Target, a bacterial DUF503 domain-containing protein: MIVGVQIELFLPACQNLKEKRAIVKSLIAKLRSRFNVSAAEVAYYEQWQRTVLGIAAVANEMSFLQQEMQAVVRFVENHPDAELIRVDTEYYE

Starting nanobody, numbered sequentially along its chain: QVQLVESGGALVQPGGSLRLSCAASGFSFSNFNVNWYRQAPGKEREWVAAIKYYEGLTTYEDSVKGRFTISRDDARNTVYLQMNSLKPEDTAVYYCAARRVVDNYGDPDIDSSIHWGQGTQVTVSS

Folding the sequences together gives this model.
Amino acid sequence: MIVGVQIELFLPACQNLKEKRAIVKSLIAKLRSRFNVSAAEVAYYEQWQRTVLGIAAVANEMSFLQQEMQAVVRFVENHPDAELIRVDTEYYE
Amino acid sequence: QVQLVESGGALVQPGGSLRLSCAASGFSFSNFNVNWYRQAPGKEREWVAAIKYYEGLTTYEDSVKGRFTISRDDARNTVYLQMNSLKPEDTAVYYCAARRVVDNYGDPDIDSSIHWGQGTQVTVSS
Repeated sequence: MIVGVQIELFLPACQNLKEKRAIVKSLIAKLRSRFNVSAAEVAYYEQWQRTVLGIAAVANEMSFLQQEMQAVVRFVENHPDAELIRVDTEYYE
Repeated sequence: QVQLVESGGALVQPGGSLRLSCAASGFSFSNFNVNWYRQAPGKEREWVAAIKYYEGLTTYEDSVKGRFTISRDDARNTVYLQMNSLKPEDTAVYYCAARRVVDNYGDPDIDSSIHWGQGTQVTVSS
């Protein structure tokens, strides 16, 4: 079973592309370290205050994937430099 | 019609206090992240503080930590910025900005644009 999540974020304090990329790289590194996921920026590469993170995971039980993705979304929601705009989740059995 | 109105800006001496208000009409703050920004003459607008929709998490720019407190009153549909120990460098027009959070099951037609107030002037001068 596979899950894909796209998380769209706003970066309210960000003032340039260098700062944005540092925040995004740090978030991706923390996601990979904290969870058994693949993660990348997938949209708005050139915008200072906006990004979409793509996150994917695989497991043999749907309930485990649901719990893990809820924890991933909560982790991102609690990040001080980012505000959640939208979460789009797809499951592949 | 969606509207944000800031108020409470004034002239104050260094070390003084002010409380700014951001009142919303035409929509409810209950699902919104709200930020305060400020812009001094001849400078770019800078971020000051945020209060998130989820659990009311607050964050602050380093130079205002410990002096400013952001809060929300959903019954009054208002967000506040309490500013203490004001300094001349806090002189600026202060703006509130609100953006709706759209969850995984949100309607794709829901407006997620940022809404701005007109601003309120804070002047700190001896």

None of these binders was made or tested; all structures and binding effects are predictions.

## Design 1: N33S

Can you tell whether binding gets worse or better with N33S? Much worse, the prediction says, so the starting nanobody remains the reference. Asn33 in the binder's CDR1 rests against target Glu83. Serine may be too short to keep that contact, and the variant has no reliable placement on the target.

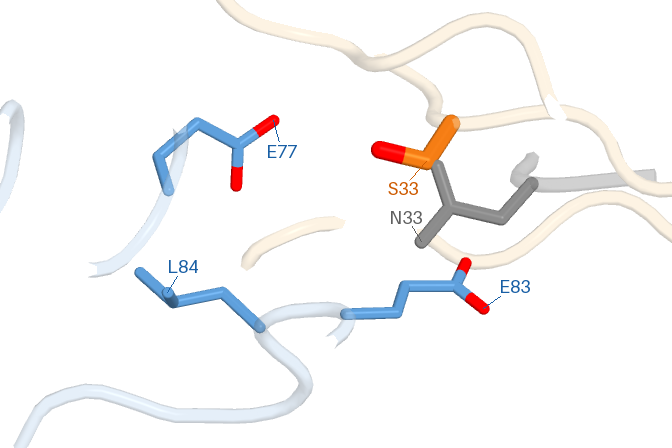
N33S near target Glu77, Glu83 and Leu84, with the old side chain gray, the new one orange and target residues blue. The close-ups each come from a single predicted structure, whose polar contacts are dashed; some don't hold up in repeat predictions, and the text doesn't count them.

## Design 2: Y105N

Is Y105N a favourable edit? No, it is predicted to be strongly unfavourable. Tyr105 in CDR3 has no consistent contact with the target, yet with asparagine there the binding arrangement becomes uncertain. The contacts do not explain this loss.

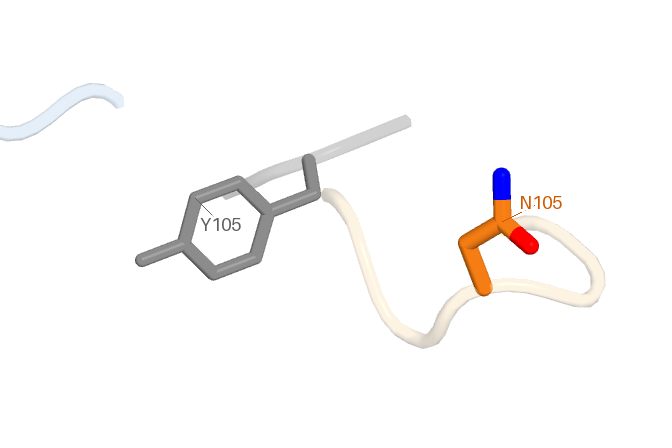
Y105N laid onto the reference pose, with no target residue close enough to draw.

## Design 3: S112Y

True or false: S112Y strengthens binding? False; predicted binding is far weaker. Ser112 in CDR3 just grazes target Ile85, while the tyrosine variant finds no convincing fit. A large aromatic ring may need more room than this spot offers.

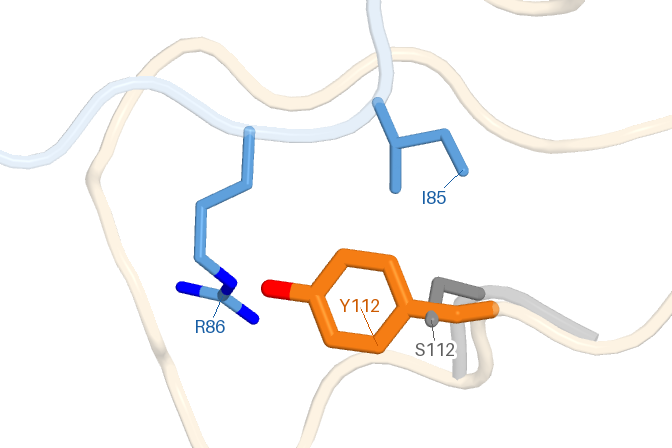
S112Y laid onto the reference pose, beside target Ile85 and Arg86.

## Design 4: N35R

Should you expect N35R to boost binding? No, expect a steep decline. Asn35 in CDR1 hydrogen-bonds to target Glu83. Arginine could in principle pair with that acid, but no dependable complex emerges, perhaps because the long side chain cannot fit where the short amide does.

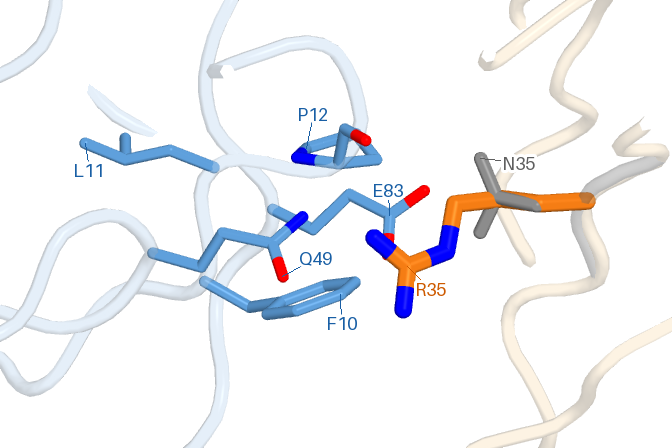
N35R overlaid on the reference pose, near target Phe10, Pro12, Gln49 and Glu83.

## Design 5: L57H

Does binding get better or worse with L57H? Worse, according to the prediction. Leu57 in CDR2 lies against target Asn78, and with histidine the binder's position is in doubt. A rigid, polar ring may match this surface less well than leucine does.

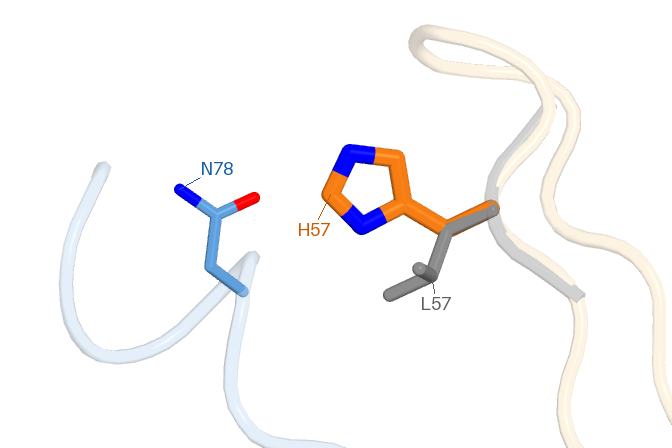
L57H laid onto the reference pose, next to target Asn78.

## Design 6: P108D

Would you call P108D favourable for binding? No, its computed effect is very unfavourable. Pro108 in CDR3 holds no lasting contact with the target, but the aspartate variant lacks a well-defined binding mode. Proline restricts the backbone, so it may help by shaping the loop.

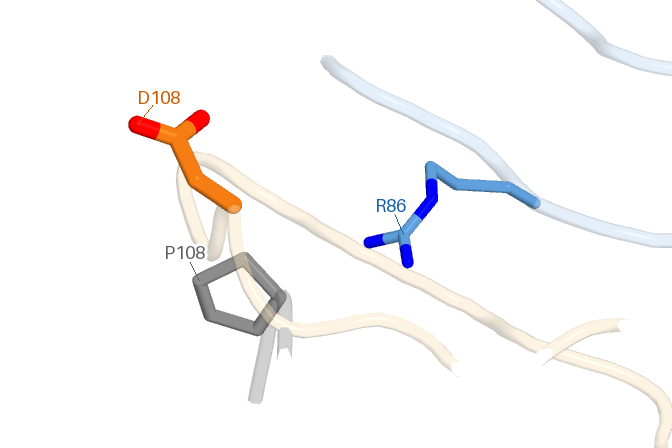
P108D overlaid on the reference pose, near target Arg86.

## Design 7: G106R

True or false: G106R tightens binding? False; predicted binding is essentially unchanged. Gly106 in CDR3 brushes target Arg86, whereas arginine brushes target Gln70. Binder Asn104 gains a hydrogen bond to target Asp88, and binder Tyr105 settles against target Tyr91. These new contacts bring no net advantage, and the edit is not kept.

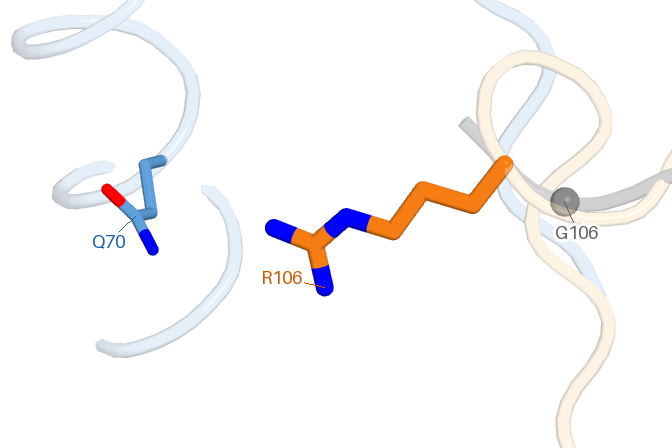
G106R near target Gln70, with the reference binder laid onto the new pose.

## Design 8: K52S

Is K52S likely to boost binding? No, expect a large drop. Lys52 in CDR2 hydrogen-bonds to the backbone of target Glu77, His79 and Ala82 and leans on Glu83. Its charged tip suits a cluster of carbonyl oxygens that serine probably cannot reach, and the variant cannot be placed with confidence.

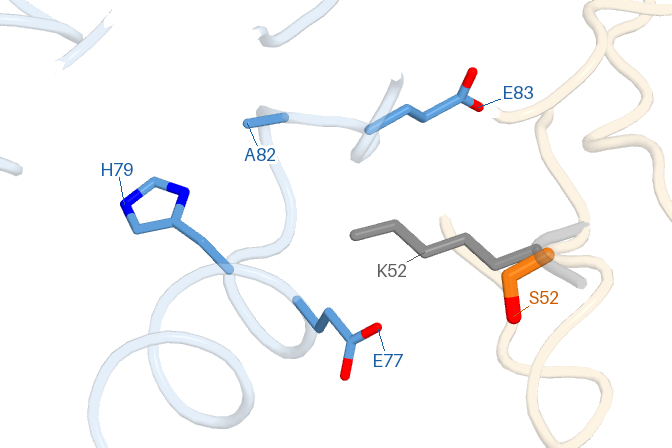
K52S laid onto the reference pose, with target Glu77, His79, Ala82 and Glu83.

## Design 9: P108L

Is binding better or worse with P108L? Far worse, as modelled. Although binder Pro108 has no steady partner on the target, leucine leaves the complex as uncertain as aspartate does. Losses with both a charged and a hydrophobic replacement suggest that proline's backbone constraint is what matters.

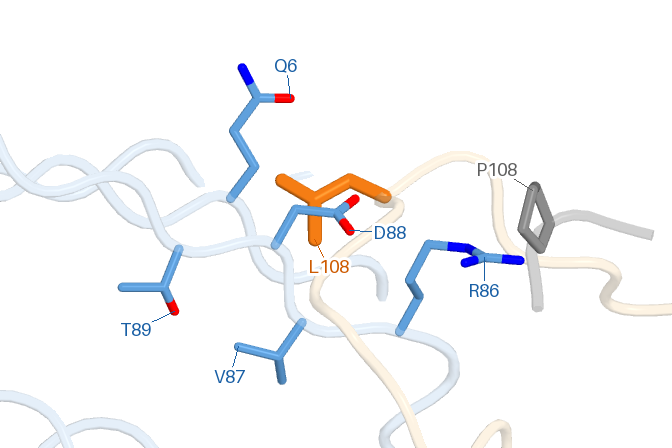
P108L overlaid on the reference pose, near target Gln6 and Arg86 through Thr89.

## Design 10: S112T

Is S112T a favourable edit? Yes, it is predicted to be highly favourable, and this design becomes the reference. Where the binder's serine only grazes target Ile85, threonine packs against it, and binder Arg99 gains contact with target Phe10. The added methyl group plausibly fills a small hydrophobic gap that cannot hold tyrosine.

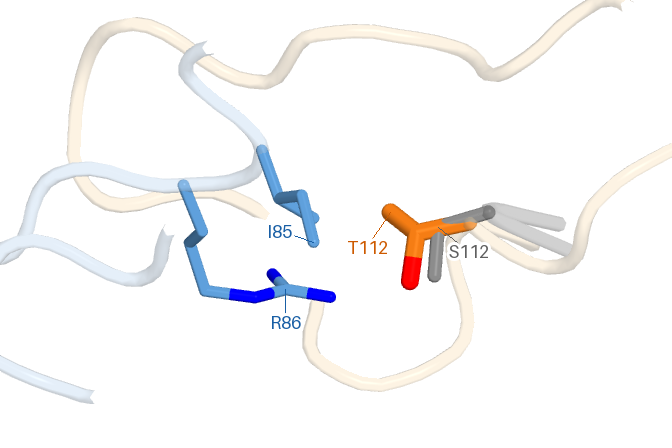
S112T beside target Ile85 and Arg86.

## Design 11: Y105N

True or false: Y105N strengthens binding once Thr112 is in place? False; computed binding is again much weaker. In this reference, binder Tyr105 lies against target Asp88. The asparagine variant has no trustworthy placement, possibly because the loop relies here on the ring's support.

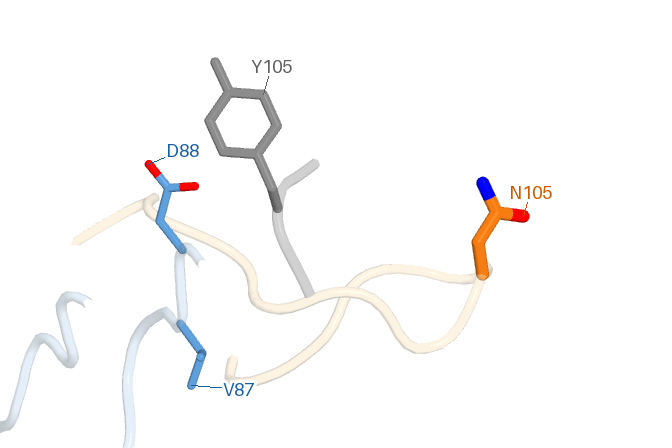
Y105N laid onto the reference pose, near target Val87 and Asp88.

## Design 12: E55R

Should you expect a boost from E55R? No, expect a decline. Position 55 in CDR2 makes no persistent target contact as either glutamate or arginine. The edit reverses a charge, but the contacts do not show why that hurts.

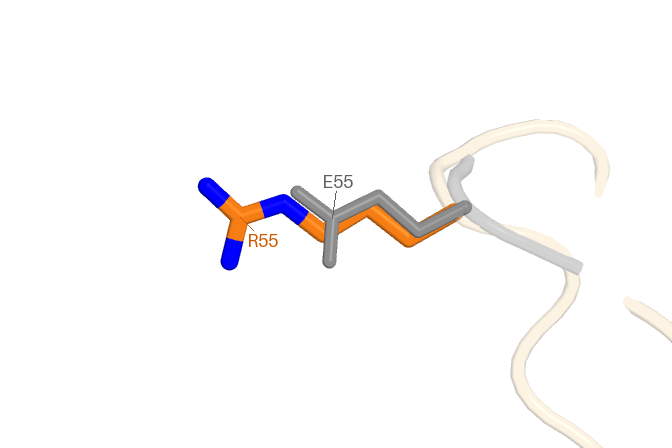
E55R with the reference binder laid onto the new pose and no target residue close enough to draw.

## Design 13: N35Y

Does binding improve or worsen with N35Y? It is predicted to get much worse. The edit removes the CDR1 amide that hydrogen-bonds to target Glu83, and no clear binding mode remains. Tyrosine and arginine can both donate hydrogen bonds, so their shared problem is probably bulk.

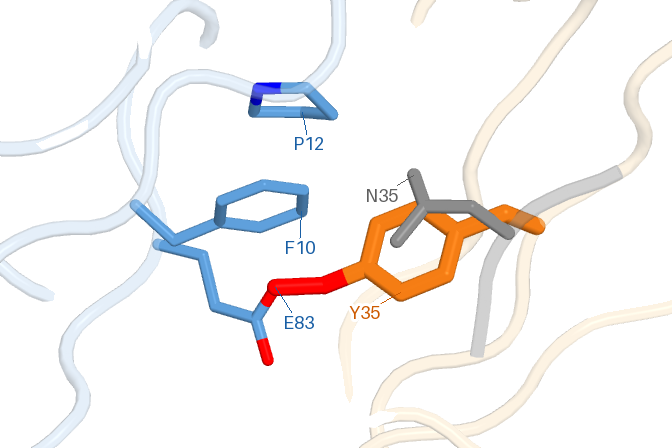
N35Y among target Phe10, Pro12 and Glu83.

## Design 14: R100Y

Would R100Y be favourable for binding? No, it is modelled as unfavourable. Arg100 in CDR3 only skims target Ile85, and tyrosine does the same, which leaves the decline unexplained.

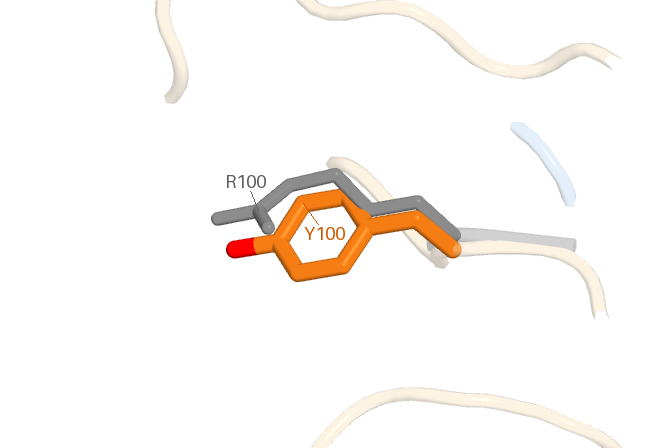
R100Y, with no target residue close enough to draw.

## Design 15: I114R

True or false: I114R improves binding? False; predicted binding falls sharply. Ile114 in CDR3 sits against target Phe10, a natural pairing of hydrophobic side chains. Arginine would bring a charge that is costly to bury, which may be why the variant finds no convincing fit.

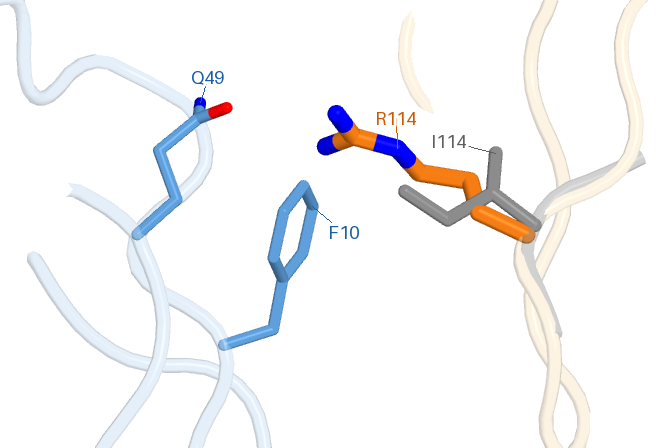
I114R overlaid on the reference pose, near target Phe10 and Gln49.

## Design 16: D103L

Should you expect D103L to boost binding? Yes, a boost is predicted, and the edit joins S112T in the reference. Asp103 in CDR3 hardly reaches target Val87, whereas leucine nestles against it. A nonpolar side chain is probably a better neighbour for valine than a carboxylate that prefers water.

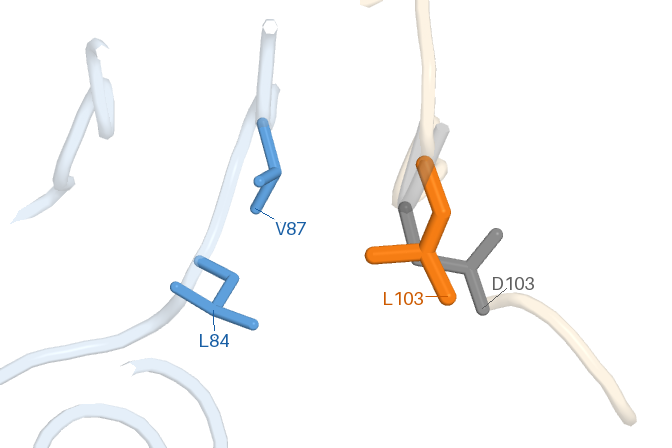
D103L beside target Leu84 and Val87.

## Design 17: N33I

Does binding get better or worse with N33I? Far worse, as computed. Binder Asn33 now both touches target Glu83 and hydrogen-bonds to the backbone of target Leu84. Isoleucine's side chain cannot make that bond, and the complex becomes uncertain. Together with N33S, this suggests that both reach and polarity matter.

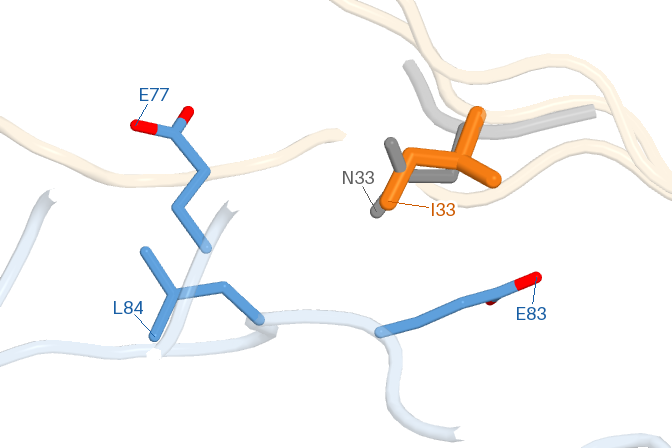
N33I near target Glu77, Glu83 and Leu84.

## Design 18: V102L

Is V102L a favourable edit? It is predicted to be neutral, so the reference keeps valine. Either residue at this CDR3 position forms backbone-to-backbone hydrogen bonds with target Ile85 and Val87 and rests on Arg86. Those bonds do not involve the side chain, which may explain the tolerance.

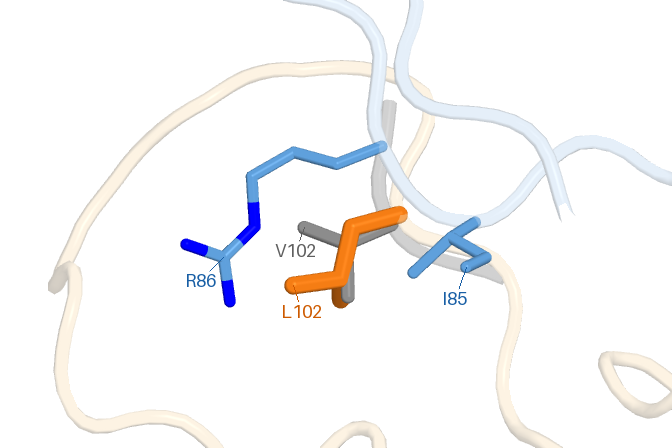
V102L alongside target Ile85 and Arg86.

## Design 19: Y105N

True or false: Y105N strengthens binding with both Thr112 and Leu103 in place? True; predicted binding improves, and the edit is kept. Binder Tyr105 here only brushes target Val87 and Asp88, while asparagine packs against Asp88 and hydrogen-bonds to the backbone of target Thr89.

Elsewhere, target Arg86 gains a hydrogen bond to the backbone of binder Gly106 and loses one to that of binder Ile110. Binder Tyr53 meets target Leu84, and binder Arg99 comes close to the like-charged target Arg50. This design differs from design 11 only by D103L, so Leu103 may position the loop to make use of the asparagine.

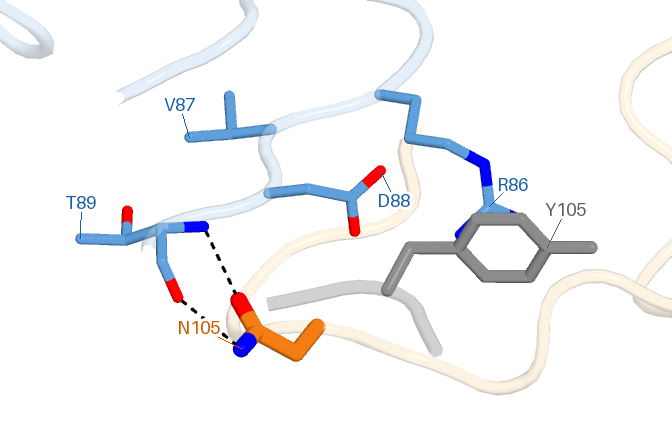
Y105N with target Arg86, Val87, Asp88 and Thr89.

## What this target wants

The best design is S112T+D103L+Y105N, predicted to bind far better than the start, with a confidently modelled interface.

Its sequence: QVQLVESGGALVQPGGSLRLSCAASGFSFSNFNVNWYRQAPGKEREWVAAIKYYEGLTTYEDSVKGRFTISRDDARNTVYLQMNSLKPEDTAVYYCAARRVVLNNGDPDIDTSIHWGQGTQVTVSS

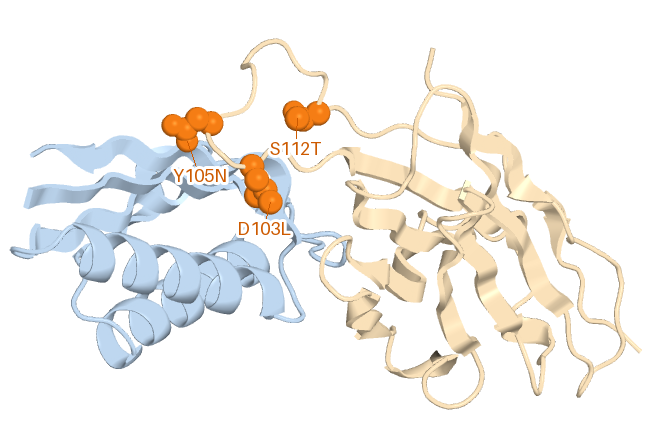
The whole final complex, with the target pale blue, the binder pale orange and the side chains that differ from the start as orange spheres.

The predictions favour a CDR3 that runs along the target strand from Ile85 to Thr89. Binder position 102 supplies backbone pairing and accepts valine or leucine. Modest nonpolar surfaces complete the fit: binder Thr112 on target Ile85, Leu103 on target Val87 and Ile114 on target Phe10. Asparagine at binder position 105 is favoured only in the design that also carries Leu103.

In the other loops, they favour polar groups of the proper length: binder Asn33 and Asn35 around target Glu83, and binder Lys52 reaching the target backbone at Glu77, His79 and Ala82. Binder Leu57 is preferred to histidine against target Asn78. Framework Tyr37 and Trp47 contact target Pro12, though no edit probes them.

The predictions argue against bulky side chains at binder positions 35 and 112, shortening at 33 or 52, a hydrophobic residue at 33 and arginine at 114. They also favour keeping binder Pro108, Glu55 and Arg100, even though these make little direct contact with the target.